# Reading a Binding Interface: A Helical Minibinder on a Death-on-Curing Family Toxin

The target is a type II toxin-antitoxin system toxin of the death-on-curing family, from Gammaproteobacteria. In such systems, a partner antitoxin normally holds the toxin in check. All structures and binding outcomes here are computed; none has been measured.

Target sequence: MNYVLLSVDHVIAVHDYILDTHELQGFAGGKSLDGALGRVENRLNYGLIQDVYSLAASYAAAISQARCFNDGNKRTAFQVMDLLLELNNASMDWEIESVGQKIIMLAQTKIDEEEFANWLRKEATKRSS

The starting design is a 63-residue minibinder that meets the target mainly through two of its helices, helix 1 and helix 3.

Starting binder sequence: MTKSEEQTAMNVEKLIDYLYEIAKDDPEIQEKLEEIIANAPKISSAEARLQLLDLMPEFKKSQ

Here is the predicted structure of the unmutated complex.
């Protein structure tokens, strides 16, 4: 599986964009972002990422669960996930309220990464119909 | 900015506006930005967004 991946620098750039245009306070979470994306890379290396939806879910979980900024982290997670899916030929037409609710649940660990990936696959099927 | 707009996918026009603002005093970044803008109709929206995001780390490193 060859995926187009987003680097720590790409995620930081999205995060800083979100903070500068929507948030007036908070810290860039570069250190926690390094650790979070290291987890995604480890899951890829161990064969735990089965498709692009699992990959997108891993990015969304890693970013949304970073502790630095509640709303900024969730918005960053969404934007990174959306870009990642589009770069890997799995572009989604989101119902914004639905994806927002799912990311909030993911960030709060009310659903896990696998459950979020399953939801993504379901949404992709609706689009193709 | 509303919650709906915050949930909207980041787009090329918003990134361009942001980059012009943060790099308004940096002609090297502005030149690279204009190259990306000129090339944007020839590539996918996702590829254009990735190239624009690449400029943000260069700007920060040049600070």

In the modelled complex, the binder's helix 1 places M10, L15 and Y18 around the target's Y17, with M10 also meeting V14 and Q79. E6 pairs with the target's R75, and Y18 hydrogen-bonds to D20. On helix 3, A46, L50, L53 and M56 cover a largely nonpolar strip that includes the target's A13, V14 and L87. Polar contacts surround it: R49 with E86, D54 with H10, and K60 with D16. Each candidate below is compared with the incumbent, the best design so far.

## 1. Candidate L15A

The mutation shortens L15 on helix 1, which rests against the target's Y17. Per the computation, L15A appears to compromise binding, and the incumbent stays. The variant has no reliable modelled pose, so its new contacts cannot be described. A likely reason is that alanine offers less nonpolar surface to the tyrosine in this pose.

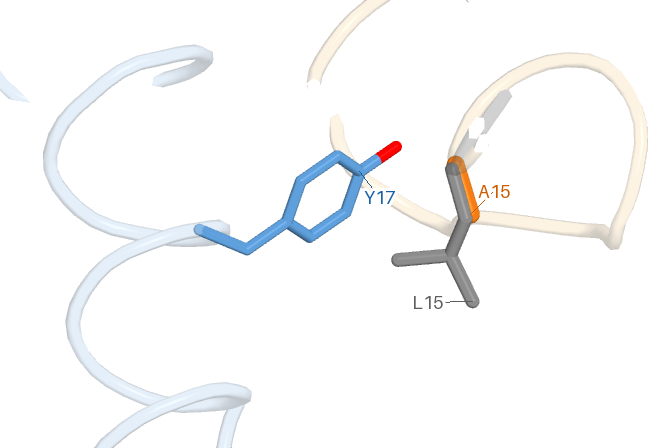
Close-up of L15A beside the target's Y17, with the variant laid onto the earlier design's pose; the old side chain is gray, the new one orange and the target blue. These views use one predicted model apiece and draw its polar contacts as dashes; the description keeps to bonds found in a majority of the models.

## 2. Candidate Y18A

Y18, on helix 1, lies against the target's Y17 and D20 and hydrogen-bonds to D20. In silico, Y18A should lower affinity for the target, so the incumbent stays. Again the modelled pose is too uncertain to read. Alanine has neither the aromatic ring nor the hydroxyl, which probably accounts for the loss.

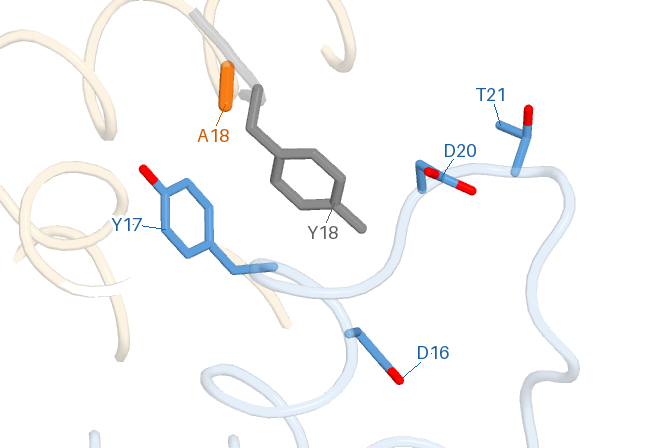
Close-up of Y18A near the target's D16, Y17, D20 and T21.

## 3. Candidate K3L, Q7W

Both mutations are on helix 1. K3 has no lasting target contact, and Q7 only grazes the target's F78, Q79 and I96. Predicted affinity versus the incumbent: similar. The incumbent stays. W7 now spreads over the target's K74, R75, F78, I96, G100 and I103, while L3 just reaches I96. The contacts do not explain why so much added surface brings no predicted gain.

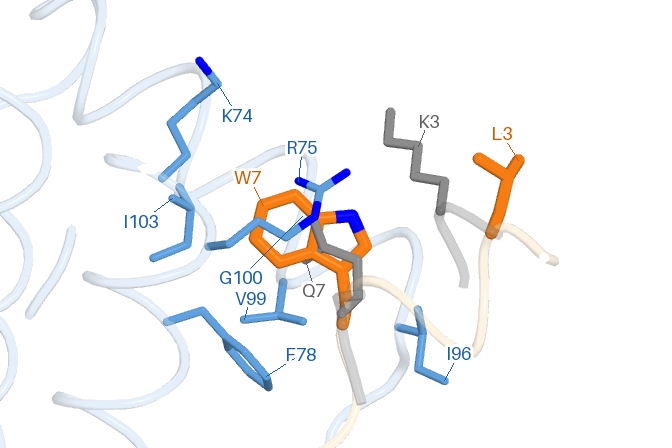
Close-up of Q7W and K3L near the target's K74, R75, F78, I96, V99, G100 and I103.

## 4. Candidate S4D, E47D

S4 on helix 1 has a marginal contact with the target's I96, and E47 on helix 3 has one with L87. Relative to the incumbent, the pair makes a binder predicted to be equivalent, and the incumbent stays. D4 loses its slight contact and D47 keeps its own. Little was at stake at either position, which fits the level result.

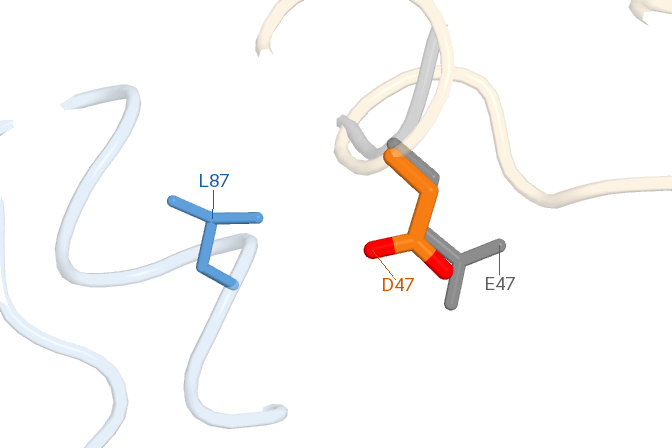
Close-up of E47D beside the target's L87.

## 5. Candidate L15V, K60Y

L15 sits against the target's Y17. K60, toward the end of helix 3, contacts D16 and forms a salt bridge with it. For this variant, predicted affinity relative to the incumbent falls, and the incumbent stays. No dependable pose is available. Tyrosine cannot replace lysine's positive charge opposite D16, a plausible cause, though L15V may share the blame.

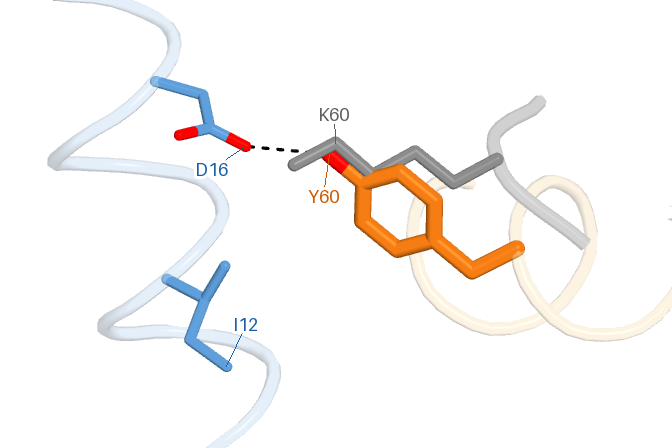
Close-up of K60Y near the target's I12 and D16.

## 6. Candidate S4H, M56T

S4 grazes the target's I96, while M56 on helix 3 nestles against A13 and Y17. Per the computation, the pair appears to compromise binding; the incumbent stays. The new pose is not resolved with confidence. Threonine is shorter and more polar than methionine, so weaker nonpolar contact at position 56 may contribute, but S4H cannot be excluded.

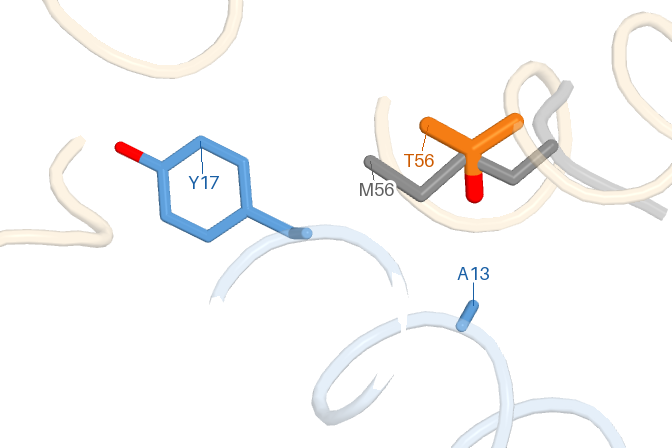
Close-up of M56T near the target's A13 and Y17.

## 7. Candidate K3R, A9S

K3 makes no stable target contact, and A9 on helix 1 has a faint one with the target's Q79. In silico, the pair should not alter affinity for the target, so the incumbent stays. R3 remains free of the target and S9 keeps the faint contact, although the binder's M10 loses its own contact with Q79. Both replacements are conservative, in charge at one position and in size at the other, which probably explains the small effect.

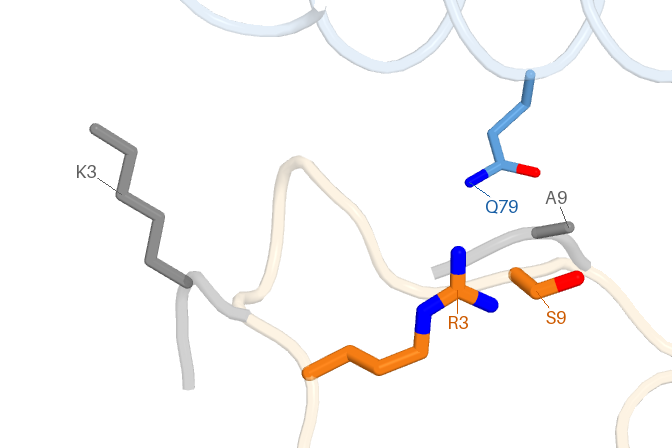
Close-up of K3R and A9S near the target's Q79, with the old binder laid onto the new pose.

## 8. Candidate P57A

P57 on helix 3 lightly touches the target's D9 and A13. Predicted affinity versus the incumbent: higher. P57A is carried forward in the new incumbent. A57 keeps only the light touch on D9, but the binder's K61 now forms a salt bridge with that same aspartate. This added pairing of opposite charges is a likely source of the gain.

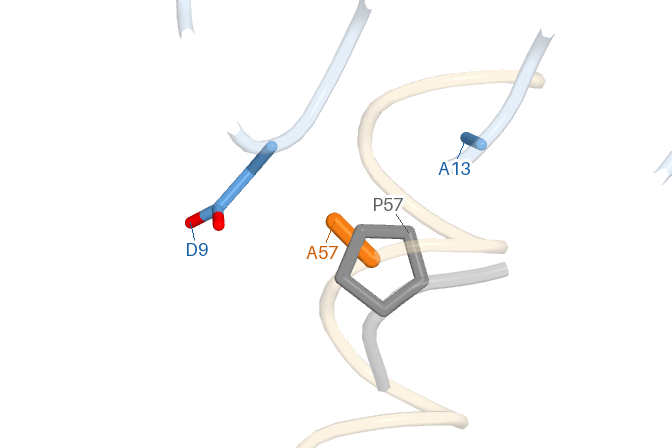
Close-up of P57A near the target's D9 and A13.

## 9. Candidate Y18E, S45N

Y18 contacts the target's Y17 and D20, with a hydrogen bond to D20; S45 on helix 3 brushes E86. Relative to the incumbent, the pair makes a binder predicted to be poorer, and the incumbent stays. E18 has no lasting contact and N45 still only brushes E86. Elsewhere, M10 gains L83 and D54 packs against H10, while M56 loses A13. As with Y18A, the missing aromatic ring is a reasonable suspect, though S45N came with it.

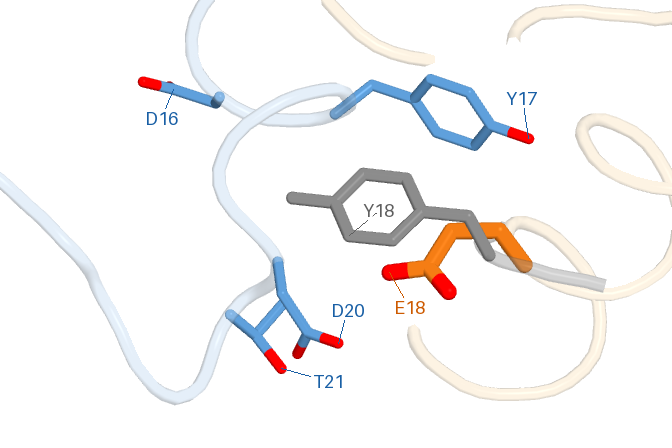
Close-up of Y18E near the target's D16, Y17, D20 and T21.

## 10. Candidate T8E, A46M

T8 on helix 1 skims the target's Q79 and I96, and A46 on helix 3 sits against E86 and L87. For this variant, predicted affinity relative to the incumbent falls; the incumbent stays. E8 loses contact, whereas M46 keeps both of its neighbors. The binder's E6 and Q7 gain hydrogen bonds, to Q79 and to the backbone of M92, but R49, L50 and L53 lose packing on L83, H10 and A13. That lost packing may outweigh the gains; which mutation causes it is unclear.

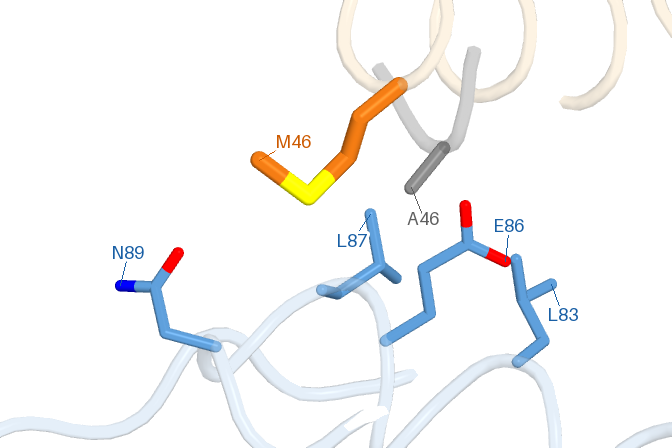
Close-up of A46M near the target's L83, E86, L87 and N89.

## 11. Candidate E5W, M10T

E5 on helix 1 has no stable target contact, while M10 packs against the target's V14, Y17 and Q79. Per the computation, the pair appears to compromise binding, and the incumbent stays. The binder settles into a shifted pose in which neither W5 nor T10 holds a lasting contact. M10's contacts vanish with nothing evident to replace them, a possible reason for the fall.

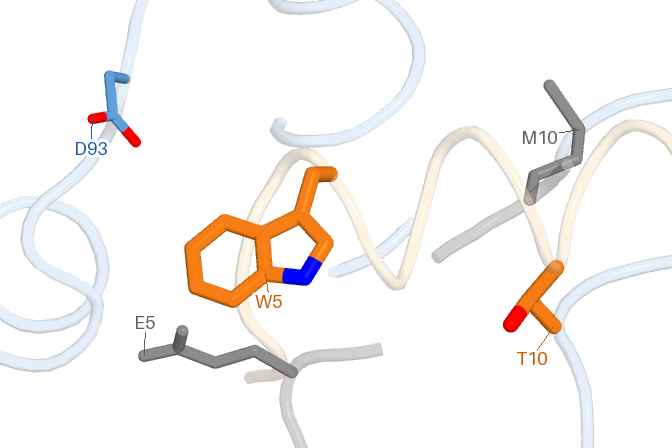
Close-up of E5W and M10T near the target's D93, with the old binder laid onto the new pose.

## 12. Candidate A57N

A57, inherited from P57A, lightly touches the target's D9. In silico, A57N should not alter affinity for the target, and the incumbent stays. N57 packs on D9 and hydrogen-bonds to its backbone, and E6 gains a salt bridge with R75 and contact with I96. However, K61 loses its salt bridge with D9. The gains and the loss may roughly cancel.

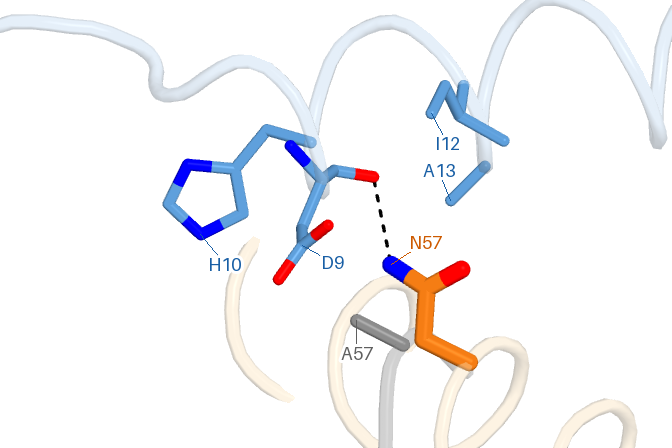
Close-up of A57N near the target's D9, H10, I12 and A13.

## 13. Candidate M1H, L53H

M1, in the loop before helix 1, has no stable target contact. L53 on helix 3 packs against the target's A13 and V14. Predicted affinity versus the incumbent: far lower. The incumbent stays, and the variant's pose is too uncertain to interpret. Histidine is more polar than leucine and so probably suits these nonpolar neighbors poorly, though M1H changed alongside it.

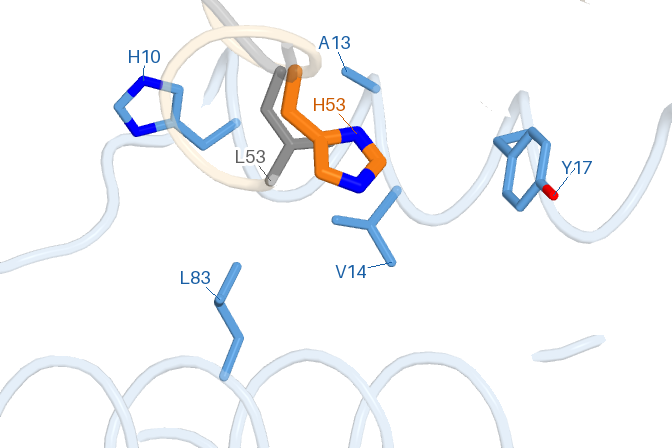
Close-up of L53H near the target's H10, A13, V14, Y17 and L83.

## 14. Candidate Q7R, M10Y

In the incumbent, Q7 has no lasting target contact, while M10 packs against the target's V14, Y17 and Q79. Relative to the incumbent, the pair makes a binder predicted to be far better, and both mutations are carried forward. The pose shifts. R7 packs on F78, forms a salt bridge with D82 and hydrogen-bonds to the backbone of M92; Y10 has no stable contact. K3 now pairs with E95, S4's backbone hydrogen-bonds to D93, and T8 hydrogen-bonds to E86. In exchange, Y18 loses D20 and R49 loses its salt bridge with E86. Arginine's positive charge beside D82 likely helps, but the two mutations' shares cannot be separated.

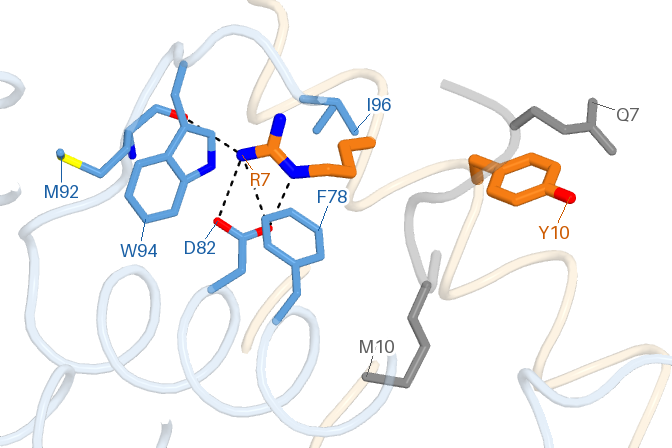
Close-up of Q7R and M10Y near the target's F78, D82, M92, W94 and I96, with the old binder laid onto the new pose.

## 15. Candidate R49V, L53N

In the new pose, R49 hydrogen-bonds to the target's Y17 and Q79 and packs on L83, while L53 packs on A13, V14 and Y17. For this variant, predicted affinity relative to the incumbent falls by a large margin, and the incumbent stays. V49 keeps only L83 and N53 only A13. A57 gains packing on D9, but M56 loses D16. The two mutations together remove polar contacts at 49 and nonpolar ones at 53, a likely but undivided cause.

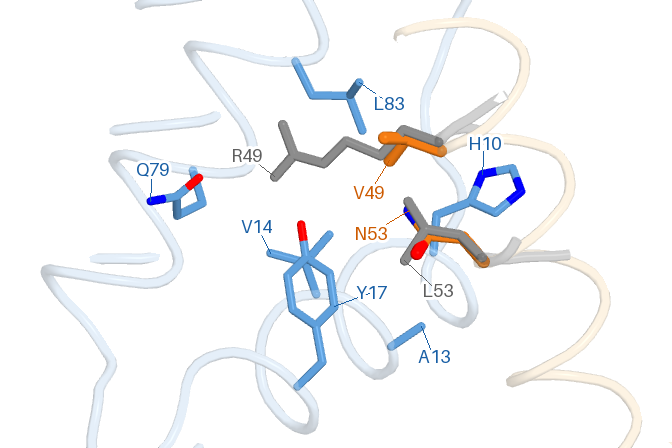
Close-up of L53N and R49V near the target's H10, A13, V14, Y17, Q79 and L83.

## 16. Candidate T8S

T8 now packs against the target's E86 and hydrogen-bonds to it. Per the computation, T8S appears to boost binding, and it is carried forward. S8 keeps the hydrogen bond without the packing. The binder's R49 regains its salt bridge with E86 while giving up its hydrogen bonds to Y17 and Q79. The restored attraction between opposite charges may explain the gain.

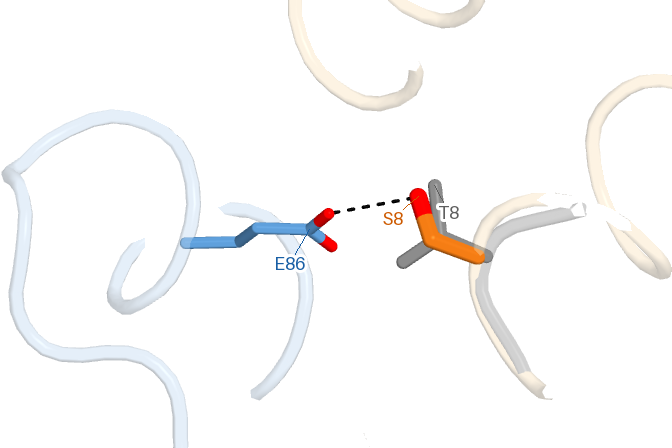
Close-up of T8S beside the target's E86.

## 17. Candidate L50M, D54E

L50 on helix 3 packs on the target's H10 and L87, and D54 hydrogen-bonds to H10. In silico, the pair should lower affinity for the target by a large margin, so the incumbent stays. Yet M50 keeps both neighbors and adds L6, and E54 keeps its hydrogen bond and adds packing on H10. On helix 1, N11 loses packing on Y17 and K14 loses a hydrogen bond to the backbone of I18. These contacts do not adequately explain so large a fall.

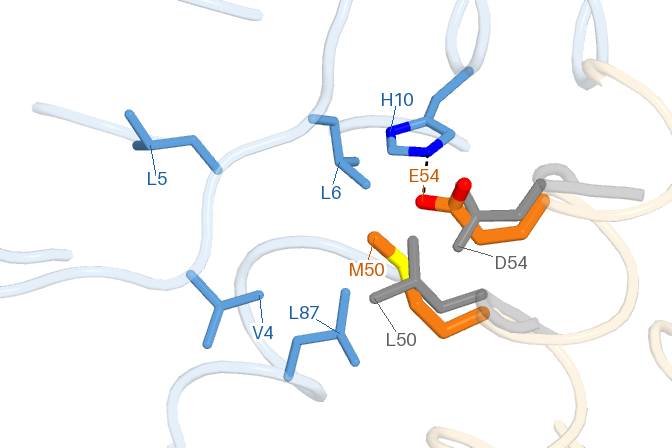
Close-up of L50M and D54E near the target's V4, L5, L6, H10 and L87.

## 18. Candidate E6R, L15A

E6 no longer has a stable target contact, and L15 still packs on the target's Y17. Predicted affinity versus the incumbent: higher. Both mutations are carried forward. R6 remains without a lasting contact, and A15 still packs on Y17. R49 gains a hydrogen bond and packing with Y17, and L53 gains H10. The smaller A15 may leave more room around Y17. L15A alone looked harmful in the original pose; here both the pose and the companion mutation differ, so the reversal cannot be assigned to either.

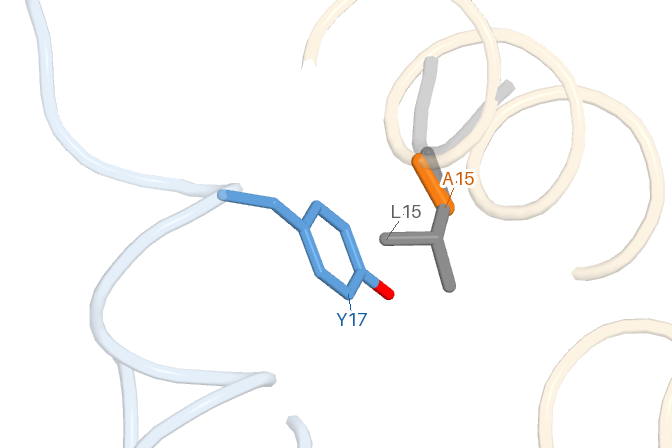
Close-up of L15A beside the target's Y17.

## 19. Candidate L53K

L53 now packs on the target's H10, A13, V14 and Y17. Relative to the incumbent, L53K makes a binder predicted to be far poorer, and the incumbent stays. The variant has no trustworthy pose. Lysine's charge probably fits badly where leucine meets mostly nonpolar and aromatic surface, and here no second mutation clouds the comparison.

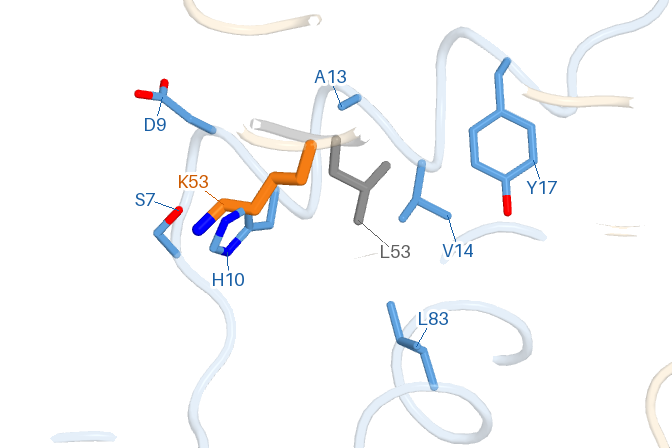
Close-up of L53K near the target's S7, D9, H10, A13, V14, Y17 and L83, with the variant laid onto the earlier design's pose.

## The final design

The overall best is the incumbent from candidate 18, carrying E6R, Q7R, T8S, M10Y, L15A and P57A. It is predicted to bind far better than the starting design, through a confidently modelled interface.

Final binder sequence: MTKSERRSAYNVEKAIDYLYEIAKDDPEIQEKLEEIIANAPKISSAEARLQLLDLMAEFKKSQ

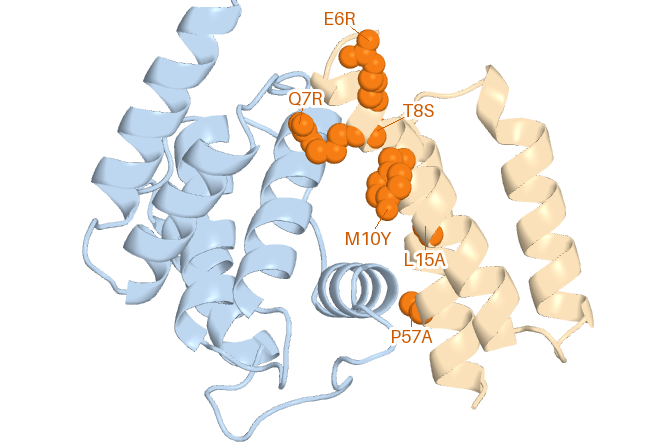
The whole final complex, with the target pale blue, the binder pale orange and the side chains that differ from the start shown as orange spheres.

## What this target wants from a binder

The predictions favor a nonpolar center on helix 3. Position 53 is the clearest case: leucine meets H10, A13, V14 and Y17 of the target, and histidine, asparagine and lysine all rank far worse, with lysine the only one tried alone. Leucine at 50 and methionine at 56 also look worth keeping, though their replacements came in pairs.

Around that center, the target's acidic residues favor positive partners: R7 for D82, R49 for E86, K60 for D16 and K61 for D9. K3 pairs with E95 in the final pose, but its replacements were tried only before that contact existed. The evidence for R7, R49 and K60 comes from paired mutations. At position 8, a small hydroxyl side chain suits E86, with serine predicted better than threonine. D54's hydrogen bond to H10 is best left alone, with the same caution about pairing.

Helix 1 also needs to fit around the target's Y17. An aromatic residue at 18 is favored: alanine alone is predicted to weaken binding, and glutamate does so within a pair. Position 15 depends on context, since alanine looks harmful in the first pose but belongs to a favorable pair in the later one. At 57, alanine is favored over proline, and asparagine offers no further gain.

What to avoid, then, is polar or charged side chains at 53, loss of the ring at 18, and loss of positive charge opposite the acidic residues. More contact is no guarantee either: tryptophan at 7 covers much more of the target with no predicted benefit.